# Mutating a nanobody against L-rhamnose mutarotase

The starting design is a nanobody that lies against two helical stretches and an adjacent loop of L-rhamnose mutarotase from a Chloroflexota bacterium. Every structure and binding outcome here is computed; none has been measured.

Target sequence: MRHALCGPSLPGAAPPPPTHRGRAYPFRKQTPTLPVNAVKIGLHTQLKPGAEERYEEYHRAVWPEVLEGIRRVGITKYVIFRDGPDLFHYIECDDYDRAIAELARSPLNQSWEAEMAPMTTVAHDFSGKGSDRMSLIFDL

Starting nanobody: QVQLQESGGGLVQAGGSLRLSCAASGNTVSRYAYGWYRQAPGKEREFVAAIFSTGSTHYADSVKGRFTISRDNAKNTVYLQMNSLKPEDTAVYYCASTGSIYWGQGTQVTVSS

In silico complex, binder last:
Amino acid sequence: MRHALCGPSLPGAAPPPPTHRGRAYPFRKQTPTLPVNAVKIGLHTQLKPGAEERYEEYHRAVWPEVLEGIRRVGITKYVIFRDGPDLFHYIECDDYDRAIAELARSPLNQSWEAEMAPMTTVAHDFSGKGSDRMSLIFDL
Amino acid sequence: QVQLQESGGGLVQAGGSLRLSCAASGNTVSRYAYGWYRQAPGKEREFVAAIFSTGSTHYADSVKGRFTISRDNAKNTVYLQMNSLKPEDTAVYYCASTGSIYWGQGTQVTVSS
């Protein structure tokens, strides 16, 4: 069933959720089980100087059809961290090479990447060569 | 400061047409992505159509073939031409810019059967 996550809750959108540090809860936090065959992908891309605000604005509430396209290819988690011009993407999926091949052929993803391109000096690599891939060196 | 003002909503019979307008200031329609969303009573807001800075357009399946998003760079305005309207198209229609971060106040579209 498709979720209509494309409609953000605009009025009353909370500030970043308060962190509930666990001192009030003696119970162990239950960790979700990762799917069998899930892979963890780290990517390093880079923004042009001065593009940070525009890039963050686009990602603060991504178009729902873009999000659905990402989910459709099997990506189950996607976060991006920024430190200055550097972007660090963390992705979980069942088959990353297949996922990026499918996204590379998607007209919607092509339009989204073209929208991002003026803001980047190092873009996400959809060719399959992995020029943006980082090594996973520790997995707790 | 980005501001978006929708207009062109109203009451229309099923099978009819409306054209919505989104007048923008603070951003340019030629350099930023724009889109239309809608929200029916008791439902979540849903994507309708987008036009990217390149001019590429994309539509929700429920409106493809009936709705057309376009822009006029000289007027800094985005349009949604809605044809073959159905009662299930009844909603408040919102213009959004730069993904879905800047929003107008919405315009009501009511399609009577």

Numbering runs sequentially along each chain, without an antibody scheme. The binder's CDR1 meets target R54, Y58, W63 and E115. CDR2 covers target W63 and the helix from P107 to E115, while CDR3 lies along target E57 to A61. Framework residues reach target L10, P64 and E65.

All mutations are in the binder. Each variant is built on and compared with the reference, the best design so far.

## T98S and Y102S

Computed binding goes down sharply, and no reliable pose emerges. In the reference, both CDR3 residues rest on target E57, with T98 also against target Y58 and Y102 donating a hydrogen bond to E57. Serines have less surface and cannot match tyrosine's reach, which may explain the loss.

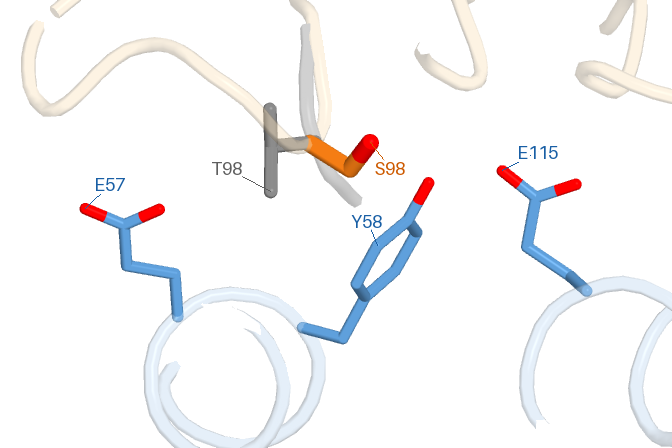
T98S on the earlier pose near target E57, Y58 and E115, with the old side chain gray, the new one orange and target residues blue. Dashes in these pictures mark polar contacts in a single prediction; some don't hold up in repeat predictions, and the text doesn't count them.

## A33R and Y34T

This pair brings a steep drop in computed binding and leaves the placement uncertain. In CDR1, A33 sits against target W63, its backbone hydrogen-bonded to target Y58 and E115, while Y34 only grazes W63. A long, charged arginine may fit poorly here, although losing the tyrosine could also disturb the nanobody.

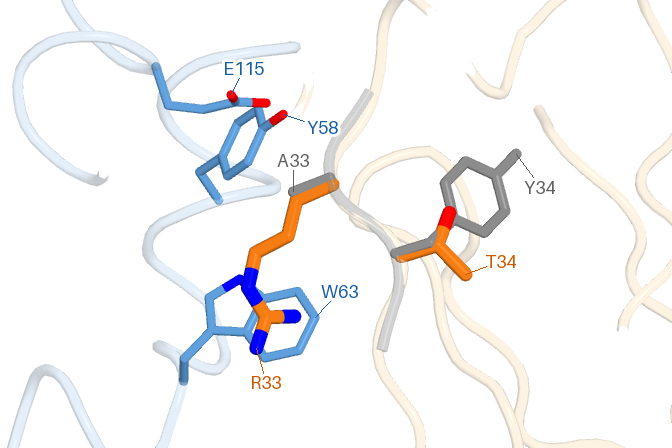
A33R and Y34T laid onto the earlier pose near target Y58, W63 and E115.

## G35L and S100W

Computed binding stays about level, so the reference stands. The nanobody adopts a different pose. Binder S100 had hydrogen-bonded to target A61, whereas W100 finds no lasting contact. Binder position 35, once just brushing target W63, now lies against A61, perhaps offsetting the loss.

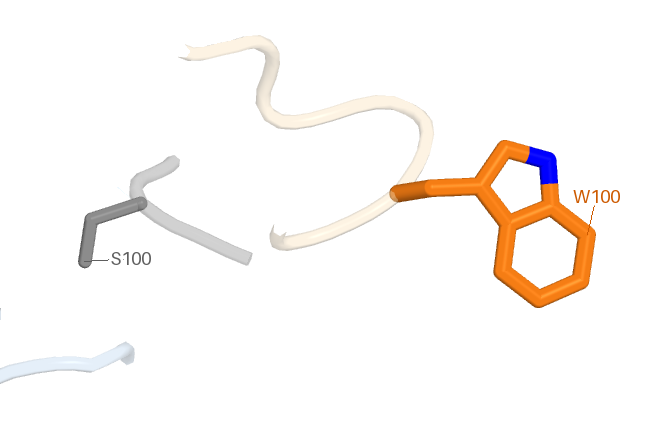
S100W with the old binder laid onto the new pose, and no target residue close enough to draw.

## A33I and S100A

Here computed binding goes up sharply, and the variant becomes the reference. Binder I33 keeps its backbone hydrogen bonds and extends its packing from target W63 to Y58, W112 and E115. As the pose shifts, binder position 100 gives up its hydrogen bonds to target A61. A hydrophobic side chain among aromatic rings is a plausible source of the gain, but the two mutations are not separated.

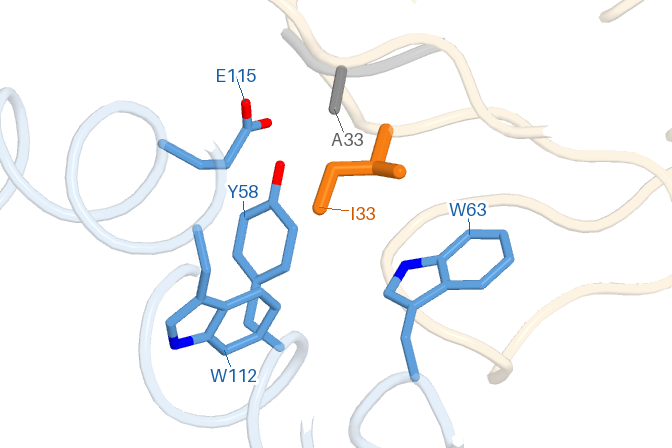
A33I beside target Y58, W63, W112 and E115.

## I33V

Computed binding goes down. Valine preserves the backbone hydrogen bonds and the packing on target Y58 and W63, but no longer packs against W112 or E115. Isoleucine's extra carbon apparently helps span the site.

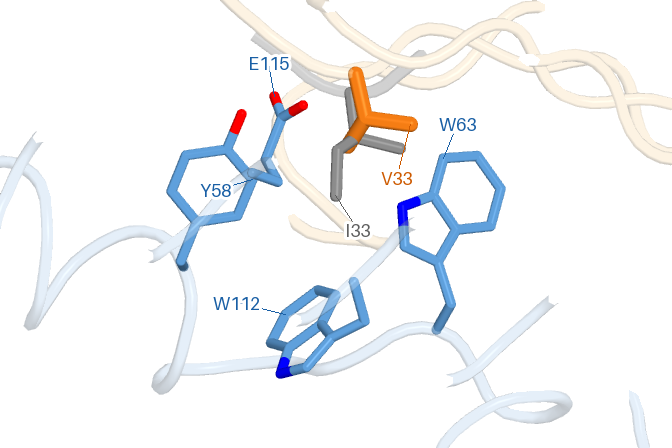
I33V beside target Y58, W63, W112 and E115.

## G99V

This mutation lowers computed binding. Binder G99, in CDR3, only skims target Y58, A61 and W63, whereas valine presses on A61. The added contact does not explain the decline; the loop may need glycine's small size or backbone freedom.

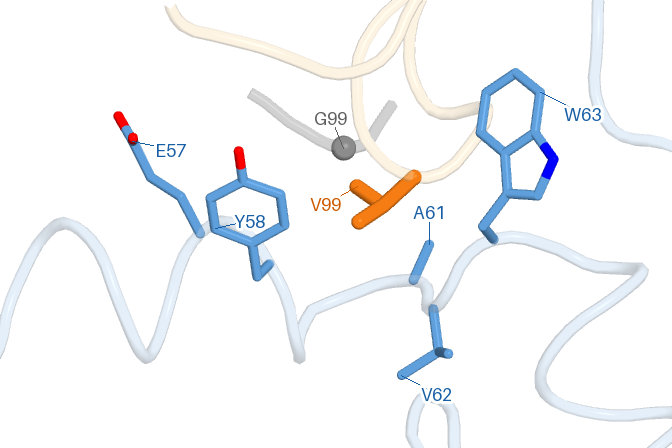
G99V near target Y58, A61 and W63.

## I33P and G99I

Together these send computed binding far down, with no dependable pose. Proline lacks a backbone NH and would alter the segment that hydrogen-bonds to target Y58 and E115. Isoleucine adds bulk at binder position 99, where valine already fares poorly. Either could be responsible.

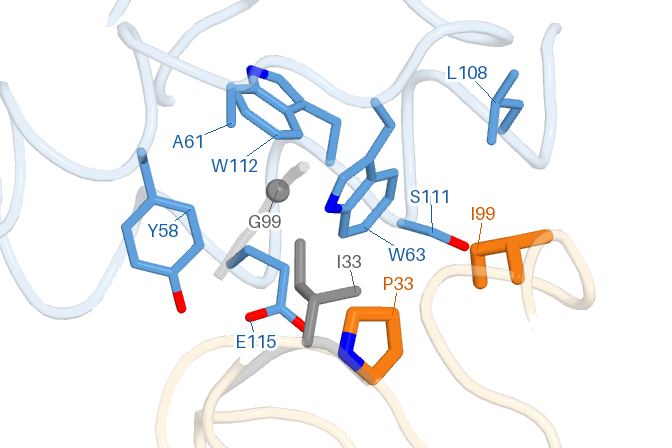
I33P and G99I near target Y58, A61, W63, W112 and E115.

## Y32Q and I33Y

Computed binding falls steeply, and the complex cannot be placed with confidence. Glutamine removes a binder ring that lies on target R54 and Y58. Tyrosine at binder position 33 may be too large for the space beside target W63 and W112.

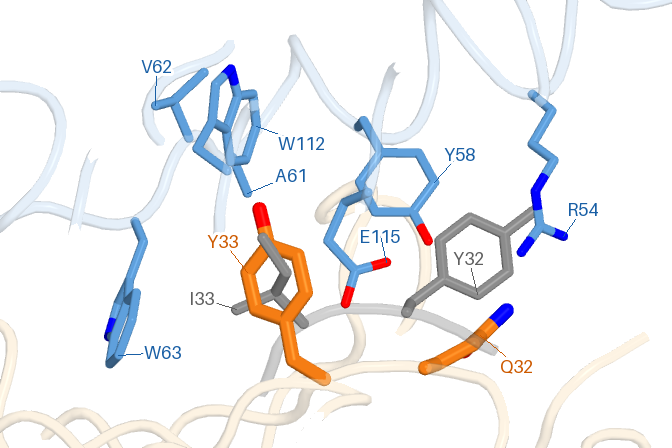
Y32Q and I33Y near target R54, Y58, W63 and W112.

## Y32H and S53T

Computed binding goes up, making this the new reference. In CDR2, T53 retains serine's backbone and side-chain hydrogen bonds to target E115 and adds packing against it. Binder H32 only brushes target R54 and E57, and I33 loses its packing on target Y58. Threonine's methyl group may supply the gain, though the histidine could contribute.

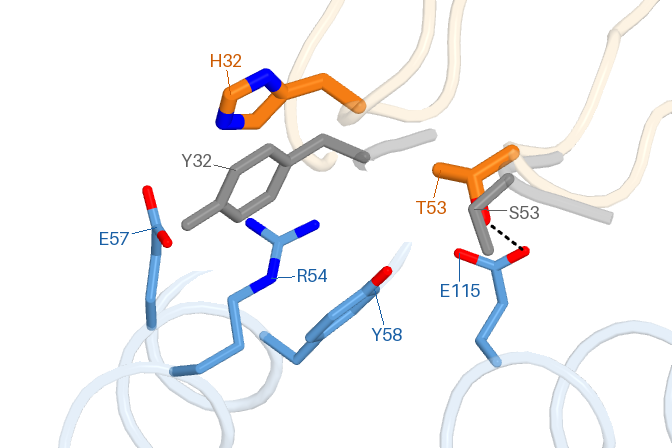
Y32H and S53T near target R54, E57, Y58 and E115.

## G99V on the updated reference

In this background, computed binding goes down sharply. Where glycine made only glancing contact, valine meets target Y58, A61, V62, W63 and W112. The pose shifts, separating binder Y37 from target E65, binder A100 from target P64, and binder I101 from target A61. The side chain seems to gain contacts at its neighbours' expense.

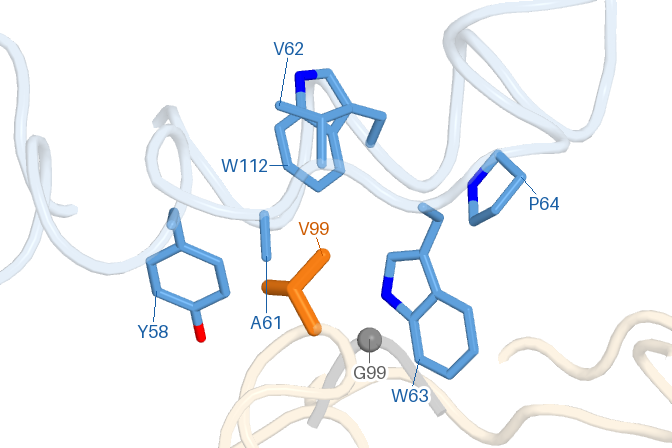
G99V among target Y58, A61, V62, W63 and W112.

## Y34F and A96E

The result is a large fall in computed binding. Binder F34 grazes target W63, as tyrosine did. Unlike the alanine, binder E96 packs on W63 and forms a salt bridge with target R21, but the pose moves and binder A100 and I101 lose contacts. The salt bridge may not repay the cost of placing a charge against an aromatic surface.

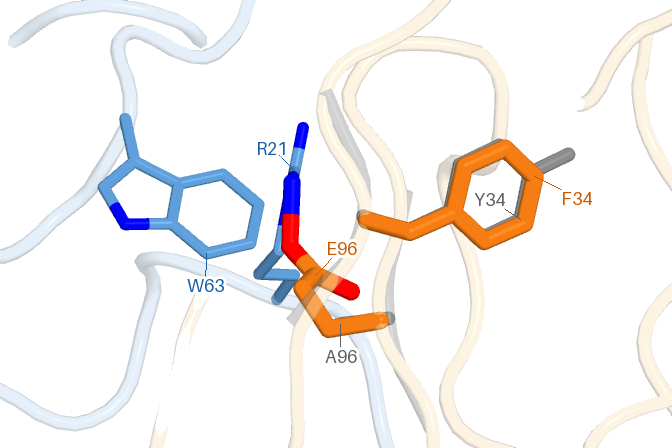
A96E and Y34F near target R21 and W63, with the old binder laid onto the new pose.

## I33R and T54N

Computed binding drops heavily, and no convincing pose remains. Binder T54 has only marginal contact with target A114 and E115, whereas I33 nestles against target W63, W112 and E115. Arginine is the likelier culprit, since the other variant containing it also loses its pose.

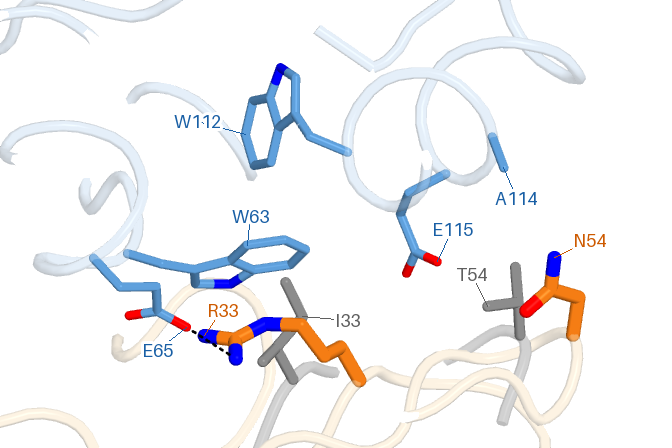
I33R and T54N near target W63, W112, A114 and E115.

## A100L

This change takes computed binding well down. Leucine keeps alanine's contacts with target W63 and P64 and adds A61. The pose shifts, and binder I33 and T98 gain contacts too, so the contacts do not explain the outcome.

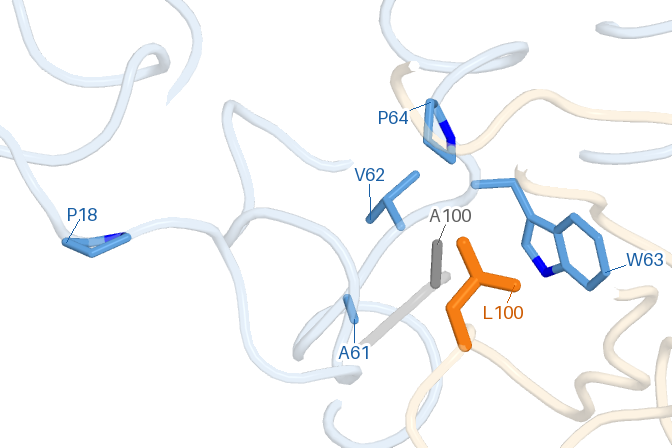
A100L near target A61, W63 and P64.

## R31S and I33V

Computed binding goes down by a wide margin. Binder S31 keeps the backbone hydrogen bond to target R54 and removes a close pairing of positive charges, which should help in principle. However, in a shifted pose, V33 packs on target Y58 and W63 and again misses W112. Valine probably accounts for part of the loss; serine's share is unknown.

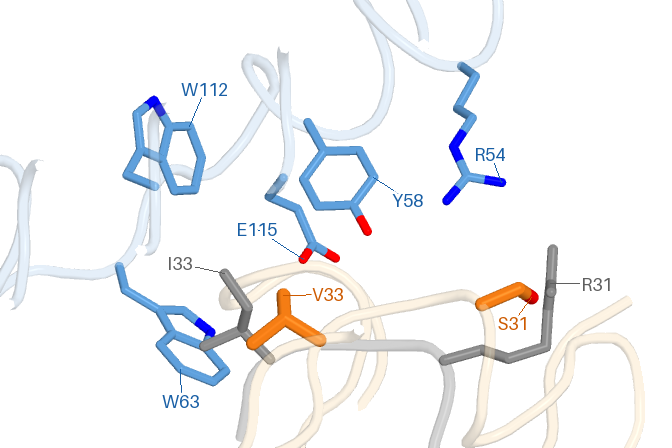
R31S and I33V near target R54, Y58, W63, W112 and E115.

## A50F

Computed binding goes up, and this variant takes over as the reference. Alanine at this CDR2 position packs only on target W63, while phenylalanine also reaches E65 and L108, apparently filling spare room. In the adjusted pose, binder I33 regains target Y58, binder A96 meets target W63, and binder T98 meets target E57, although binder A100 leaves target P64.

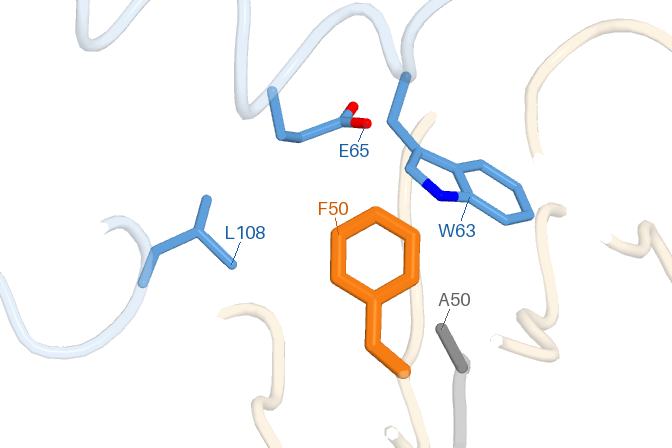
A50F beside target W63, E65 and L108.

## I33S and T98S

With these serines, computed binding falls sharply. Binder S33 trades isoleucine's packing for hydrogen bonds to target W63 and E115. Binder S98 keeps target Y58 but loses E57 and its backbone hydrogen bond to W63. As the pose shifts, binder Y102 also leaves target E57, and binder A100 loses its bond to target A61. The new polar contacts appear to be poor compensation.

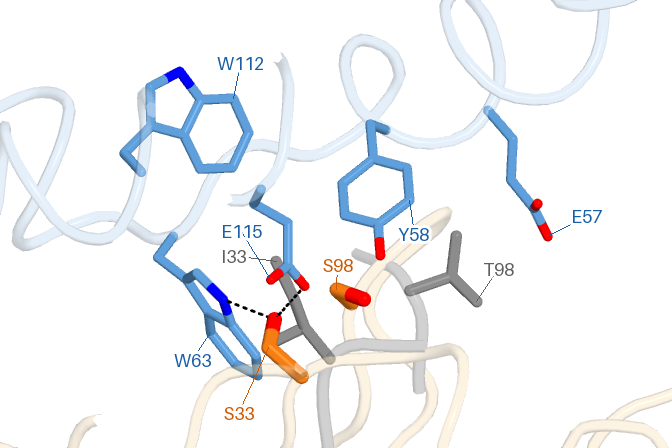
I33S and T98S near target E57, Y58, W63, W112 and E115.

## T98D and Y102E

Computed binding goes down steeply, leaving no trustworthy pose. Binder T98 and Y102 both lie against target E57, so the replacements would crowd negative charges together. Repulsion is a reasonable explanation, along with loss of the tyrosine's ring and hydrogen bond.

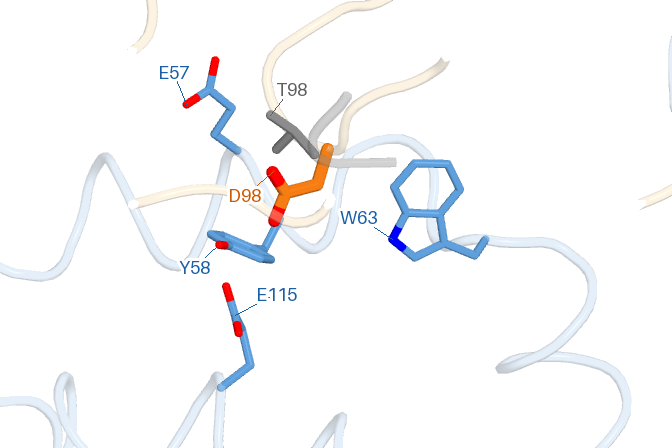
T98D laid onto the earlier pose near target E57, Y58, W63 and E115.

## The final design

The best design carries Y32H, A33I, A50F, S53T and S100A. Its computed binding is far above the starting design's, and its interface is predicted with confidence.

Final nanobody: QVQLQESGGGLVQAGGSLRLSCAASGNTVSRHIYGWYRQAPGKEREFVAFIFTTGSTHYADSVKGRFTISRDNAKNTVYLQMNSLKPEDTAVYYCASTGAIYWGQGTQVTVSS

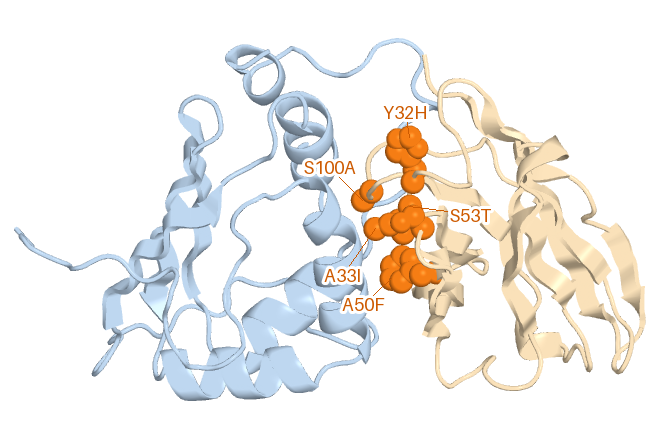
The final complex, with the target pale blue, the binder pale orange and side chains that differ from the start as orange spheres.

## What the target wants

The predictions favor well-fitted hydrophobic packing around target W63. Isoleucine at binder position 33 spans target Y58, W63, W112 and E115, and phenylalanine at binder position 50 links target W63 to L108. Binder F52 and H58 cover the helix bearing L108 and S111, though neither is varied here.

At the acidic residues, the models favor neutral hydrogen-bond donors: binder T53 at target E115, and binder Y102, supported by T98, at target E57. The evidence for these comes from paired mutations.

In CDR3, the predictions favor keeping G99 and prefer alanine to leucine at position 100, although tryptophan there is tolerated alongside G35L in a different pose. They argue against acidic side chains near target E57 or W63, and against shorter, polar or much bulkier replacements for binder I33. Extra contacts, even a salt bridge, do not by themselves raise computed binding.